Interviewer: The target is a PadR family transcriptional regulator from Actinomycetota.

Target sequence: MSKEQDAARLRRGVVELAVLALLHERPRYGQQLVEDLSQRPALALSAGTVYPLVSRLLKNGLIASTWQESPVGPPRKYYRLTSEGSRALAEMTRAWNALRTDVDALVKETP

Starting antibody Fv: VH: EVQLQQSGTVLARPGTSVKMSCKASGYNFKEYYMHWVKQRPGQGLEWIGSIYPGNGRANYKQKFKGKAKLTAVTSASTAYMEVNSLTNEDSAVYYCTRDNSDAGLAYWGQGTLVTVSA VL: DIQMTQTTSSLSASLGDRVTIGCRASQDVYGELNWYQQKPDGAVRLLIYYADKLYSGVPSRFSGSGSGTHFSLTISNLEQEDIGTYFCHQDFQMPFTFGSGTKLEIK

Computed backbone of the complex, before any changes:
């Protein structure tokens, strides 16, 4: 419980970046996002968390949705990056790298 | 300019079938879902189903499975809907409407009025 | 299936008024909520998509709001051409569903 609460706090700051990065690789429907995030335990999110995030990204114009045929089962609503989303991903990636470097320096112990 | 032209008014008897058309122009017909919507007199809009002309696969609201049949002829840029076993409850205006890549249903046909009477 | 509810079936308002039409979904549609106008002659046009985005060519006096399960369409500075019936619609999942409509009349 305590370890998961700590991880959730840290994860909260980066989940948007992770979703945009996945959608940069290829379009995905919501359940695929959940599944692909689950392959990295530190980034795992429930559907109840992924869909509100997707809704915010739609509202902000960073992603768009469309119905497409799916390899399995019925048509699915796929999400994709917009041009604005691609620019935001690039900017957020730069910000993340700078933040990671600075935080690593602060938490690192000199041998 | 995207246009959807629907076939004309149909007067039909109970127990027969009607097949109506929706001719599309101004876009690549096979790349967008076409949807069909029913509106009974004085009532609201009801989604019947959709077809993807690129592969001919259709999806239906449960109540219309077996009642409506959606097809498309890509060489003619035309979607069709057939409604079988007509009853008075099938008397309605039927719209075709194209799915939009970024937003809801942006393009609508003018509607086809079907009247079923003995 | 997601049920869409518009409890107000008709409204009467004056030119220049601001009117608001409500819509409620039976479950979260995550902002995949659209608004349409049907003119008296039956012509239908898209007004709003993603709950609050104005479709191209639609006058800016139309606006949408809401999230979760509660949504609104607002028409400011009502004009004669705004006569018609307004429908909400969710396309978050199939089957697509519409509200029952709200008829707007000018007195």
């Amino acid at each position: 419980m305590s370890k998961e609460q700590d991880a959730a706090r840290l994860r909260r700051g980066v989940v948007e970046l992770a979703v945009l990065a996945l959608l940069h690789e290829r379009p995905r429907y919501g359940q695929q996002l959940v599944e692909d995030l689950s392959q990295r335990p530190a980034l795992a999110l429930s559907a109840g968390t992924v869909y509100p995030l997707v809704s915010r990204l739609l509202k902000n114009g960073l992603i768009a949705s469309t119905w497409q045929e799916s390899p399995v089962g019925p048509p699915r609503k796929y999400y994709r990056l917009t041009s604005e989303g691609s620019r935001a991903l690039a900017e957020m990636t730069r910000a993340w790298n700078a933040l990671r470097t600075d935080v690593d320096a602060l938490v690192k112990e000199t041998p | 300019e995207v246009q959807l032209q629907q076939s004309g008014t149909v007067l039909a008897r109970p127990g027969t079938s009607v097949k109506m058309s929706c001719k599309a122009s101004g876009y690549n017909f096979k790349e967008y879902y076409m949807h069909w919507v029913k509106q009974r007199p004085g009532q609201g809009l009801e989604w019947i189903g959709s077809i993807y002309p690129g592969n001919g696969r259709a999806n239906y609201k449960q109540k219309f499975k077996g009642k409506a049949k959606l097809t498309a002829v890509t060489s003619a840029s035309t979607a069709y809907m057939e409604v079988n076993s007509l009853t008075n409850e099938d008397s309605a205006v039927y719209y075709c409407t194209r799915d939009n890549s970024d937003a809801g249903l942006a393009y609508w046909g003018q509607g086809t009025l079907v009247t079923v009477s003995a | 299936d997601i049920q869409m509810t518009q409890t107000t079936s008709s409204l009467s308002a004056s030119l220049g008024d601001r009117v608001t039409i409500g819509c409620r979904a039976s479950q979260d549609v995550y902002g995949e909520l659209n608004w349409y106008q049907q003119k008296p002659d039956g012509a239908v046009r898209l007004l709003i998509y993603y709950a609050d985005k104005l479709y191209s060519g639609v006058p800016s006096r139309f606006s949408g709001s809401g999230s979760g399960t509660h949504f609104s369409l607002t028409i400011s500075n009502l004009e004669q051409e705004d006569i018609g019936t307004y429908f909400c619609h969710q396309d978050f999942q199939m089957p697509f569903t519409f509200g029952s409509g709200t008829k707007l009349e000018i007195k």

Designer: Every structure and binding outcome here is a computed prediction, not a measurement.

Interviewer: Numbering each chain sequentially, predict how VH Y33W, in CDR-H1, affects target engagement.

Designer: Probably much weaker engagement. The tyrosine lies against the target's W67, Q68, E69 and P75 and hydrogen-bonds to E69's side chain and backbone. Tryptophan lacks its hydroxyl, but no reliable pose emerges, so the cause is uncertain.

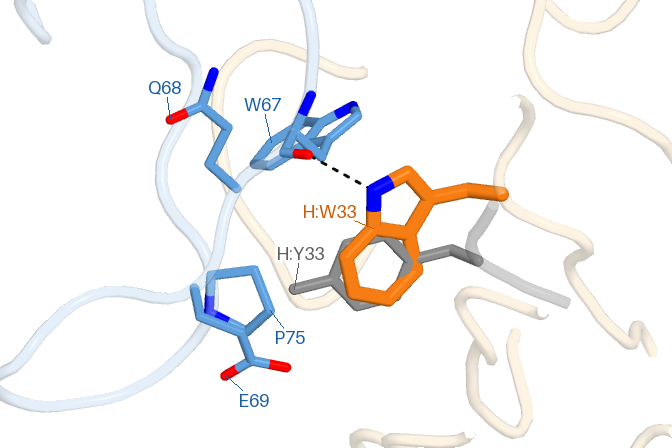
VH Y33W beside target W67, Q68, E69 and P75, with the old side chain gray, the new one orange and the target blue. The close-ups each come from a single predicted structure, whose polar contacts are dashed; the text follows the consensus of the predictions, so the two can differ.

Interviewer: Could VH A106D, in CDR-H3, give a tighter hold?

Designer: No, a far looser hold is predicted. The alanine has no consistent target contact, and the aspartate design cannot be placed confidently, so contacts offer no explanation.

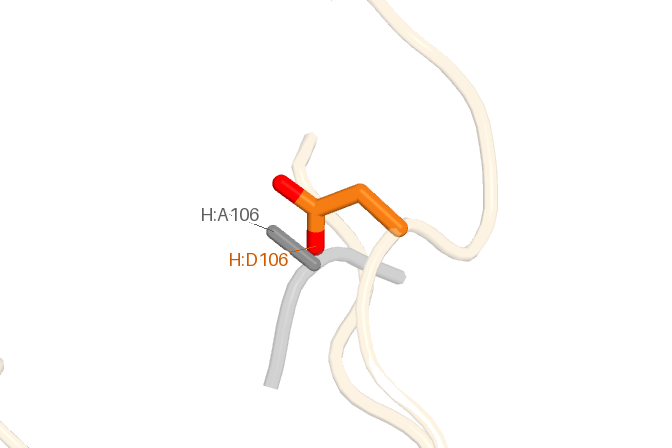
VH A106D, with no target residue near enough to draw.

Interviewer: True or false: VH D102N with VL G31D would boost affinity.

Designer: True, predicted affinity rises, and this becomes the best design so far. In CDR-H3, position 102 trades a salt bridge with target R80 for contact with A64 and a hydrogen bond to S65's backbone. In CDR-L1, the glycine only grazes target S55, whereas aspartate hydrogen-bonds to it and pairs with the positive K59. Either replacement could be responsible.

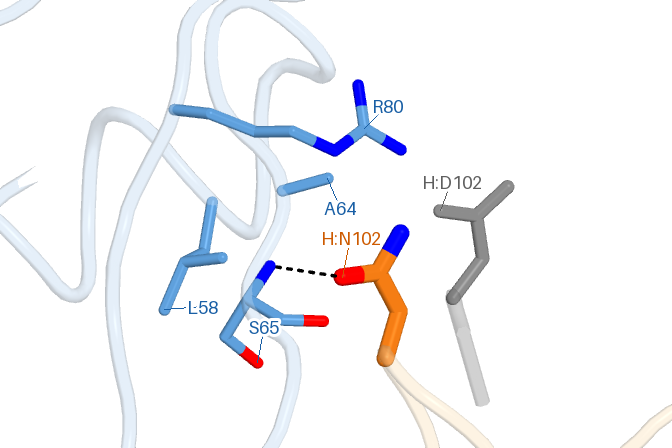
VH D102N with target L58, A64, S65 and R80.

Interviewer: What does VL E32F, in CDR-L1, do to binding?

Designer: Nothing notable is predicted, so it is not kept. The glutamate's salt bridge with target K77 and hydrogen bond to Y79 give way to a ring resting on L58. The hydrophobic contact may offset the polar losses.

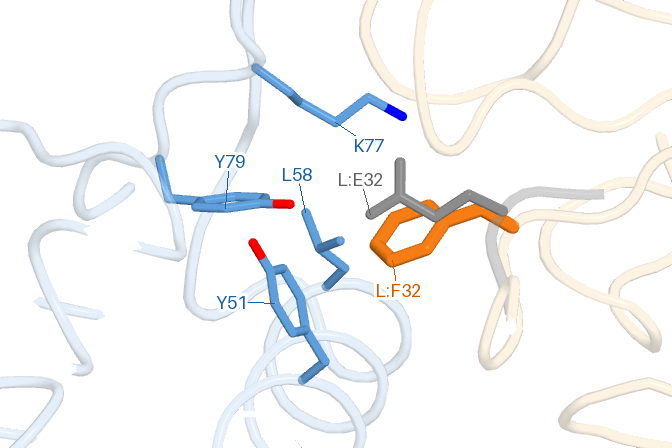
VL E32F with target Y51, L58, K77 and Y79.

Interviewer: Predict the consequence of VL K53M, in CDR-L2.

Designer: Probably stronger engagement, and we carry it forward. The lysine hardly reaches target K59, while methionine settles against it. Plausibly this removes repulsion between like charges and gives K59's hydrocarbon stem a nonpolar partner. A salt bridge from VH R57 to target E69 also appears.

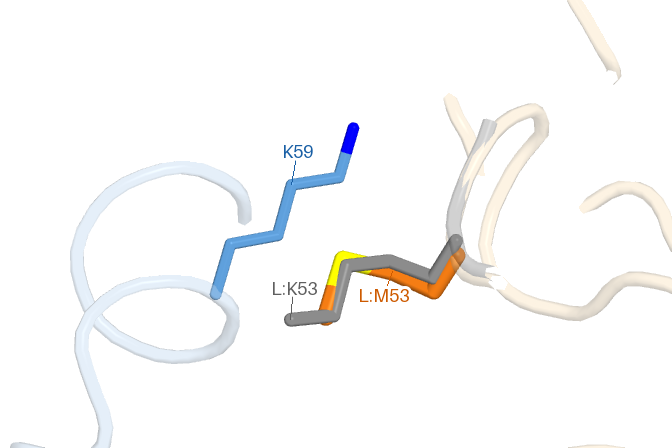
VL K53M beside target K59.

Interviewer: Could VH Y52N, in CDR-H2, tighten the hold?

Designer: No, the modelled hold stays similar, and tyrosine remains. It has no lasting target contact in this design, and asparagine only brushes target E69, so little is lost or gained.

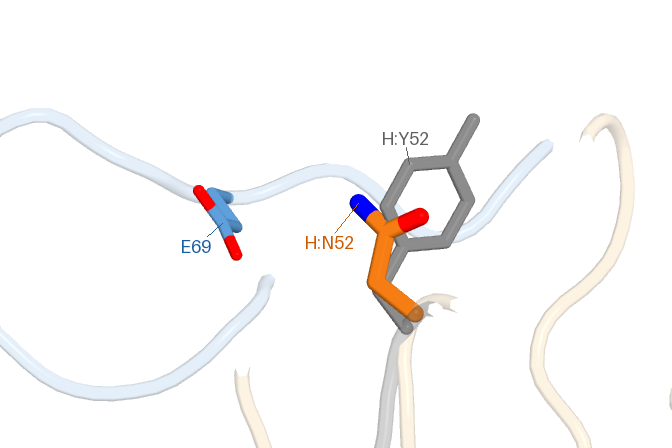
VH Y52N beside target E69.

Interviewer: True or false: VH R57Q with VL D31G would raise affinity.

Designer: False; predicted affinity falls sharply. In CDR-H2, glutamine still touches target E69 but cannot form arginine's salt bridge. Glycine gives up the aspartate's bonds to target S55 and K59. Losing charge pairs on both chains may explain the drop, though their shares are unresolved.

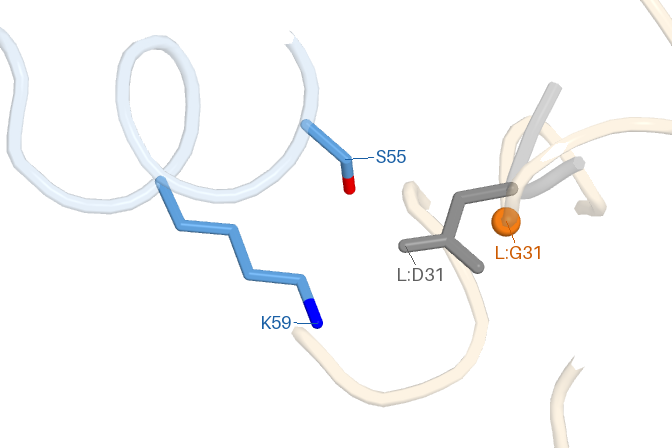
VL D31G with target S55 and K59.

Interviewer: What does VH R57V/A106D with VL D31E/E32F do?

Designer: Predicted binding holds steady, and none is kept. VH V57 touches target E69 without a salt bridge, VH D106 makes no stable target contact, and VL F32 leaves target K77 and Y79 for Y51 and L58. VL E31 preserves the bonds to target S55 and K59, hinting that the acid mattered more than the arginine in the previous design. VH A106D is evidently tolerated in this company.

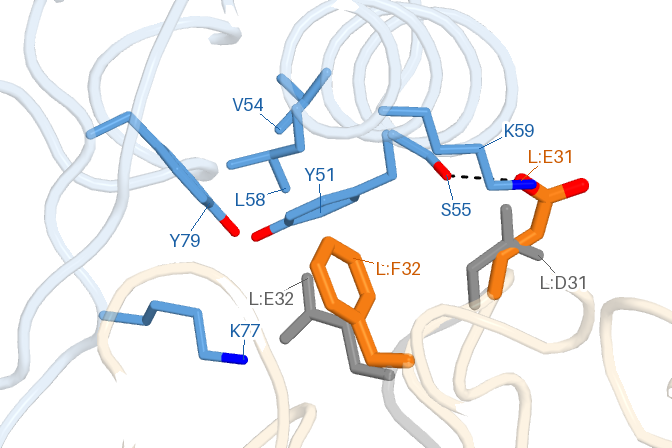
VL D31E/E32F with target Y51, V54, S55, L58, K59, K77 and Y79.

Interviewer: Predict the effect of VH Y52N/R57K/S101A with VL E32F.

Designer: Probably stronger engagement, making this the best design so far. VH N52 now hydrogen-bonds to target E69, while VH K57 loses the salt bridge and scarcely reaches it. In CDR-H3, the serine only skims target S65 and T66, but alanine bonds to S65 through its own backbone. VL F32 again exchanges polar contacts for target L58. VH Y52N and VL E32F were each neutral alone, so the gain may come from the other replacements or the combination.

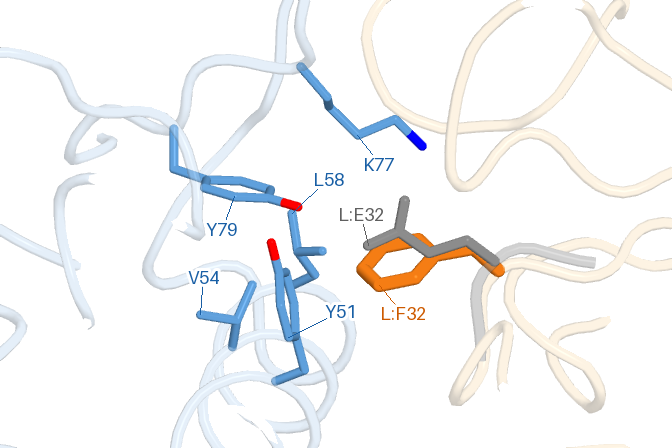
VL E32F with target Y51, V54, L58, K77 and Y79.

Interviewer: Could VH N52Y/A101S/L105F with VL M53L give a firmer grip?

Designer: No, a much looser one is expected. VH Y52 loses asparagine's contact with target E69, and VH Y33 and N55 also shed hydrogen bonds to that residue. VH S101 keeps the backbone bond to target S65, VL L53 still meets target K59, and CDR-H3 position 105 has no regular target contact either way. Disruption around E69 is a plausible cause, but no replacement is isolated.

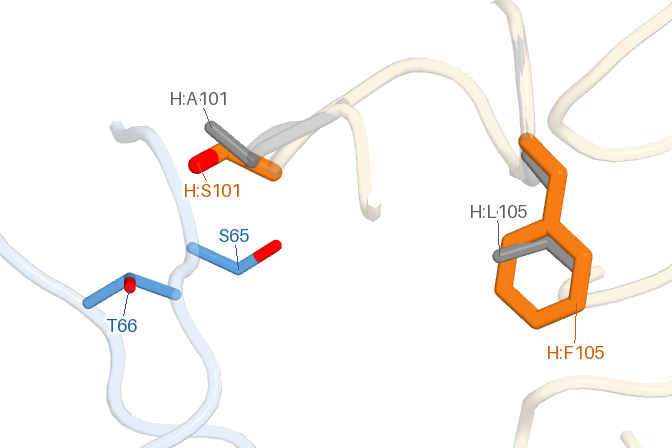
VH A101S/L105F with target S65 and T66.

Interviewer: True or false: VH Y33A with VL D31N/F32V/Y50G would boost affinity.

Designer: False; computed affinity drops steeply, with no dependable pose. VL Y50, in CDR-L2, normally covers target L58 and K59. This design removes its ring, those of VH Y33 and VL F32, and the charge facing K59. The smaller side chains probably cannot cover the same surface.

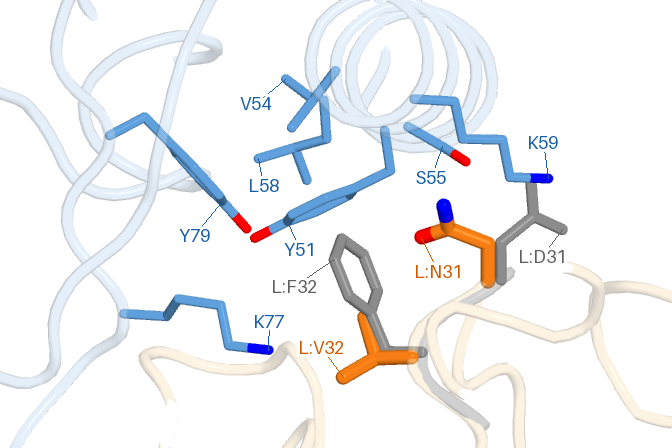
VL D31N/F32V laid onto the earlier design's pose, with target Y51, V54, S55, L58, K59, K77 and Y79.

Interviewer: What does VH K57R/N102D with VL F32E/M53K do to binding?

Designer: It greatly weakens predicted binding. VH R57 and VL E32 regain salt bridges with target E69 and K77, so such bridges are no guarantee. However, VH D102 loses contact with target A64 while still bonding to S65, VL E32 leaves target L58, and VL K53 returns a positive charge beside target K59. That charge is a reasonable suspect, since removing it alone helped earlier.

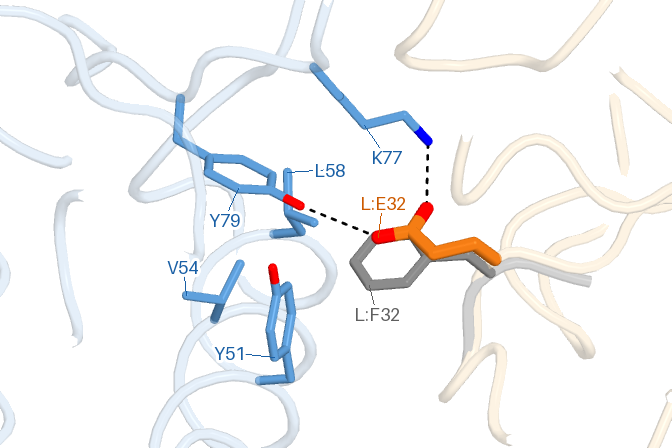
VL F32E with target Y51, V54, L58, K77 and Y79.

Interviewer: Predict the consequence of VH N55K with VL Q93E.

Designer: Probably no real change, so neither stays. In CDR-H2, lysine loses asparagine's hydrogen bond to target E69, but neighboring VH K57 gains a salt bridge there, perhaps compensating. Position 93, in CDR-L3, only skims target W67 with either side chain.

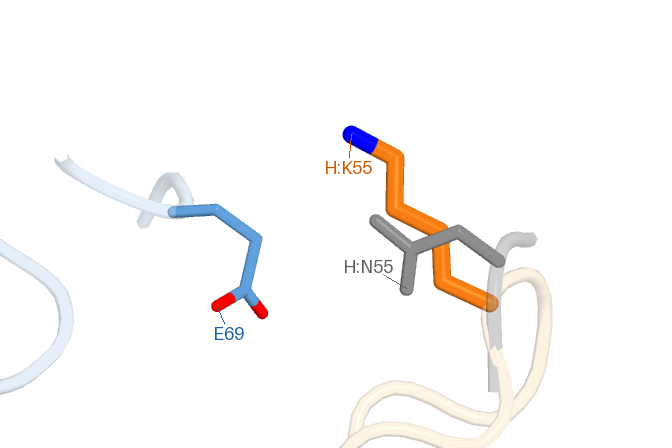
VH N55K beside target E69.

Interviewer: Could VH Y33W tighten the hold of the best design so far?

Designer: No, the predicted hold stays similar, and tyrosine is retained. Tryptophan gives up the hydrogen bonds to target E69 but bonds to W67's backbone and spreads across W67, Q68, E69 and P75. Since the same replacement fared very poorly in the starting design, its effect seems to depend on the rest of the interface.

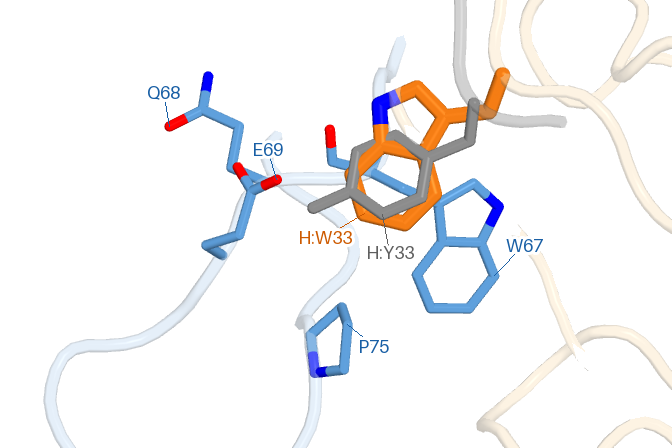
VH Y33W with target W67, Q68, E69 and P75.

Interviewer: True or false: VL Y50F/F92Y would increase affinity.

Designer: False; predicted affinity goes down. One ring loses a hydroxyl and the other gains one, yet VL F50 keeps its contacts with target L58 and K59, and VL Y92, in CDR-L3, still rests on target Y51. VH Y33 loses its bond to target E69's backbone, but the local contacts don't explain the decline.

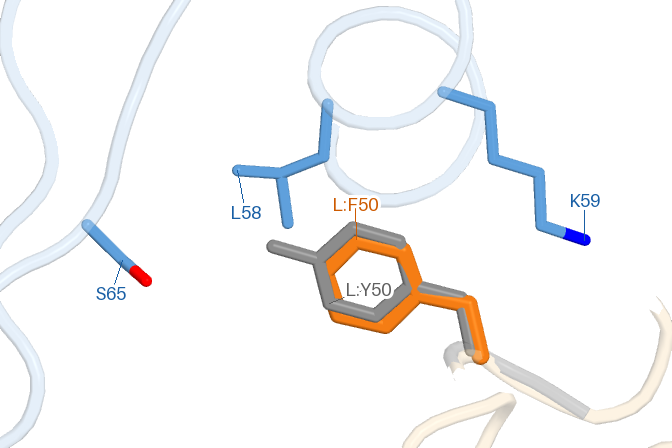
VL Y50F with target L58, K59 and S65.

Interviewer: Which design is best overall?

Designer: The one carrying VH Y52N/R57K/S101A/D102N and VL G31D/E32F/K53M. It has a confidently modelled interface and is predicted to bind far better than the start.

Its sequence: VH: EVQLQQSGTVLARPGTSVKMSCKASGYNFKEYYMHWVKQRPGQGLEWIGSINPGNGKANYKQKFKGKAKLTAVTSASTAYMEVNSLTNEDSAVYYCTRDNANAGLAYWGQGTLVTVSA VL: DIQMTQTTSSLSASLGDRVTIGCRASQDVYDFLNWYQQKPDGAVRLLIYYADMLYSGVPSRFSGSGSGTHFSLTISNLEQEDIGTYFCHQDFQMPFTFGSGTKLEIK

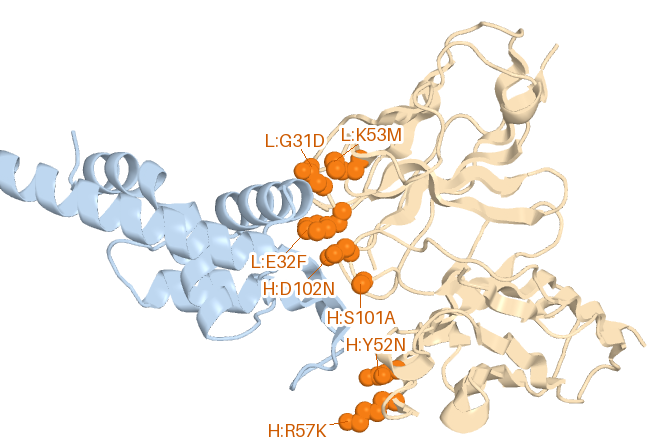
The whole final complex, with the target pale blue, the binder pale orange and side chains that differ from the start as orange spheres.

Interviewer: What does this target want from a binder?

Designer: At the target's helix, the predictions favor surrounding K59 with acids and nonpolar side chains: aspartate or glutamate at VL 31, which also bonds to S55, plus VL D52 and M53. VL Y30 and F92 cover target Y51, while VL F32 and Y50 cover L58.

Along the target's strands, VH A101 and N102 hydrogen-bond to S65, VL D91 pairs with K77, and VL M94 and F96 give W67 hydrophobic partners. At the target's loop, the predictions favor an aromatic at VH 33 against W67 and P75, with VH Y33, N52 and N55 hydrogen-bonding to E69. Several of these residues were never varied, so their support comes from modelled contacts alone.

The predictions argue against a positive charge at VL 53 and, from combined replacements only, against losing the acid at VL 31 or stripping away the aromatic rings. They also discourage adding salt bridges for their own sake, or assuming that a replacement behaves alike in every design.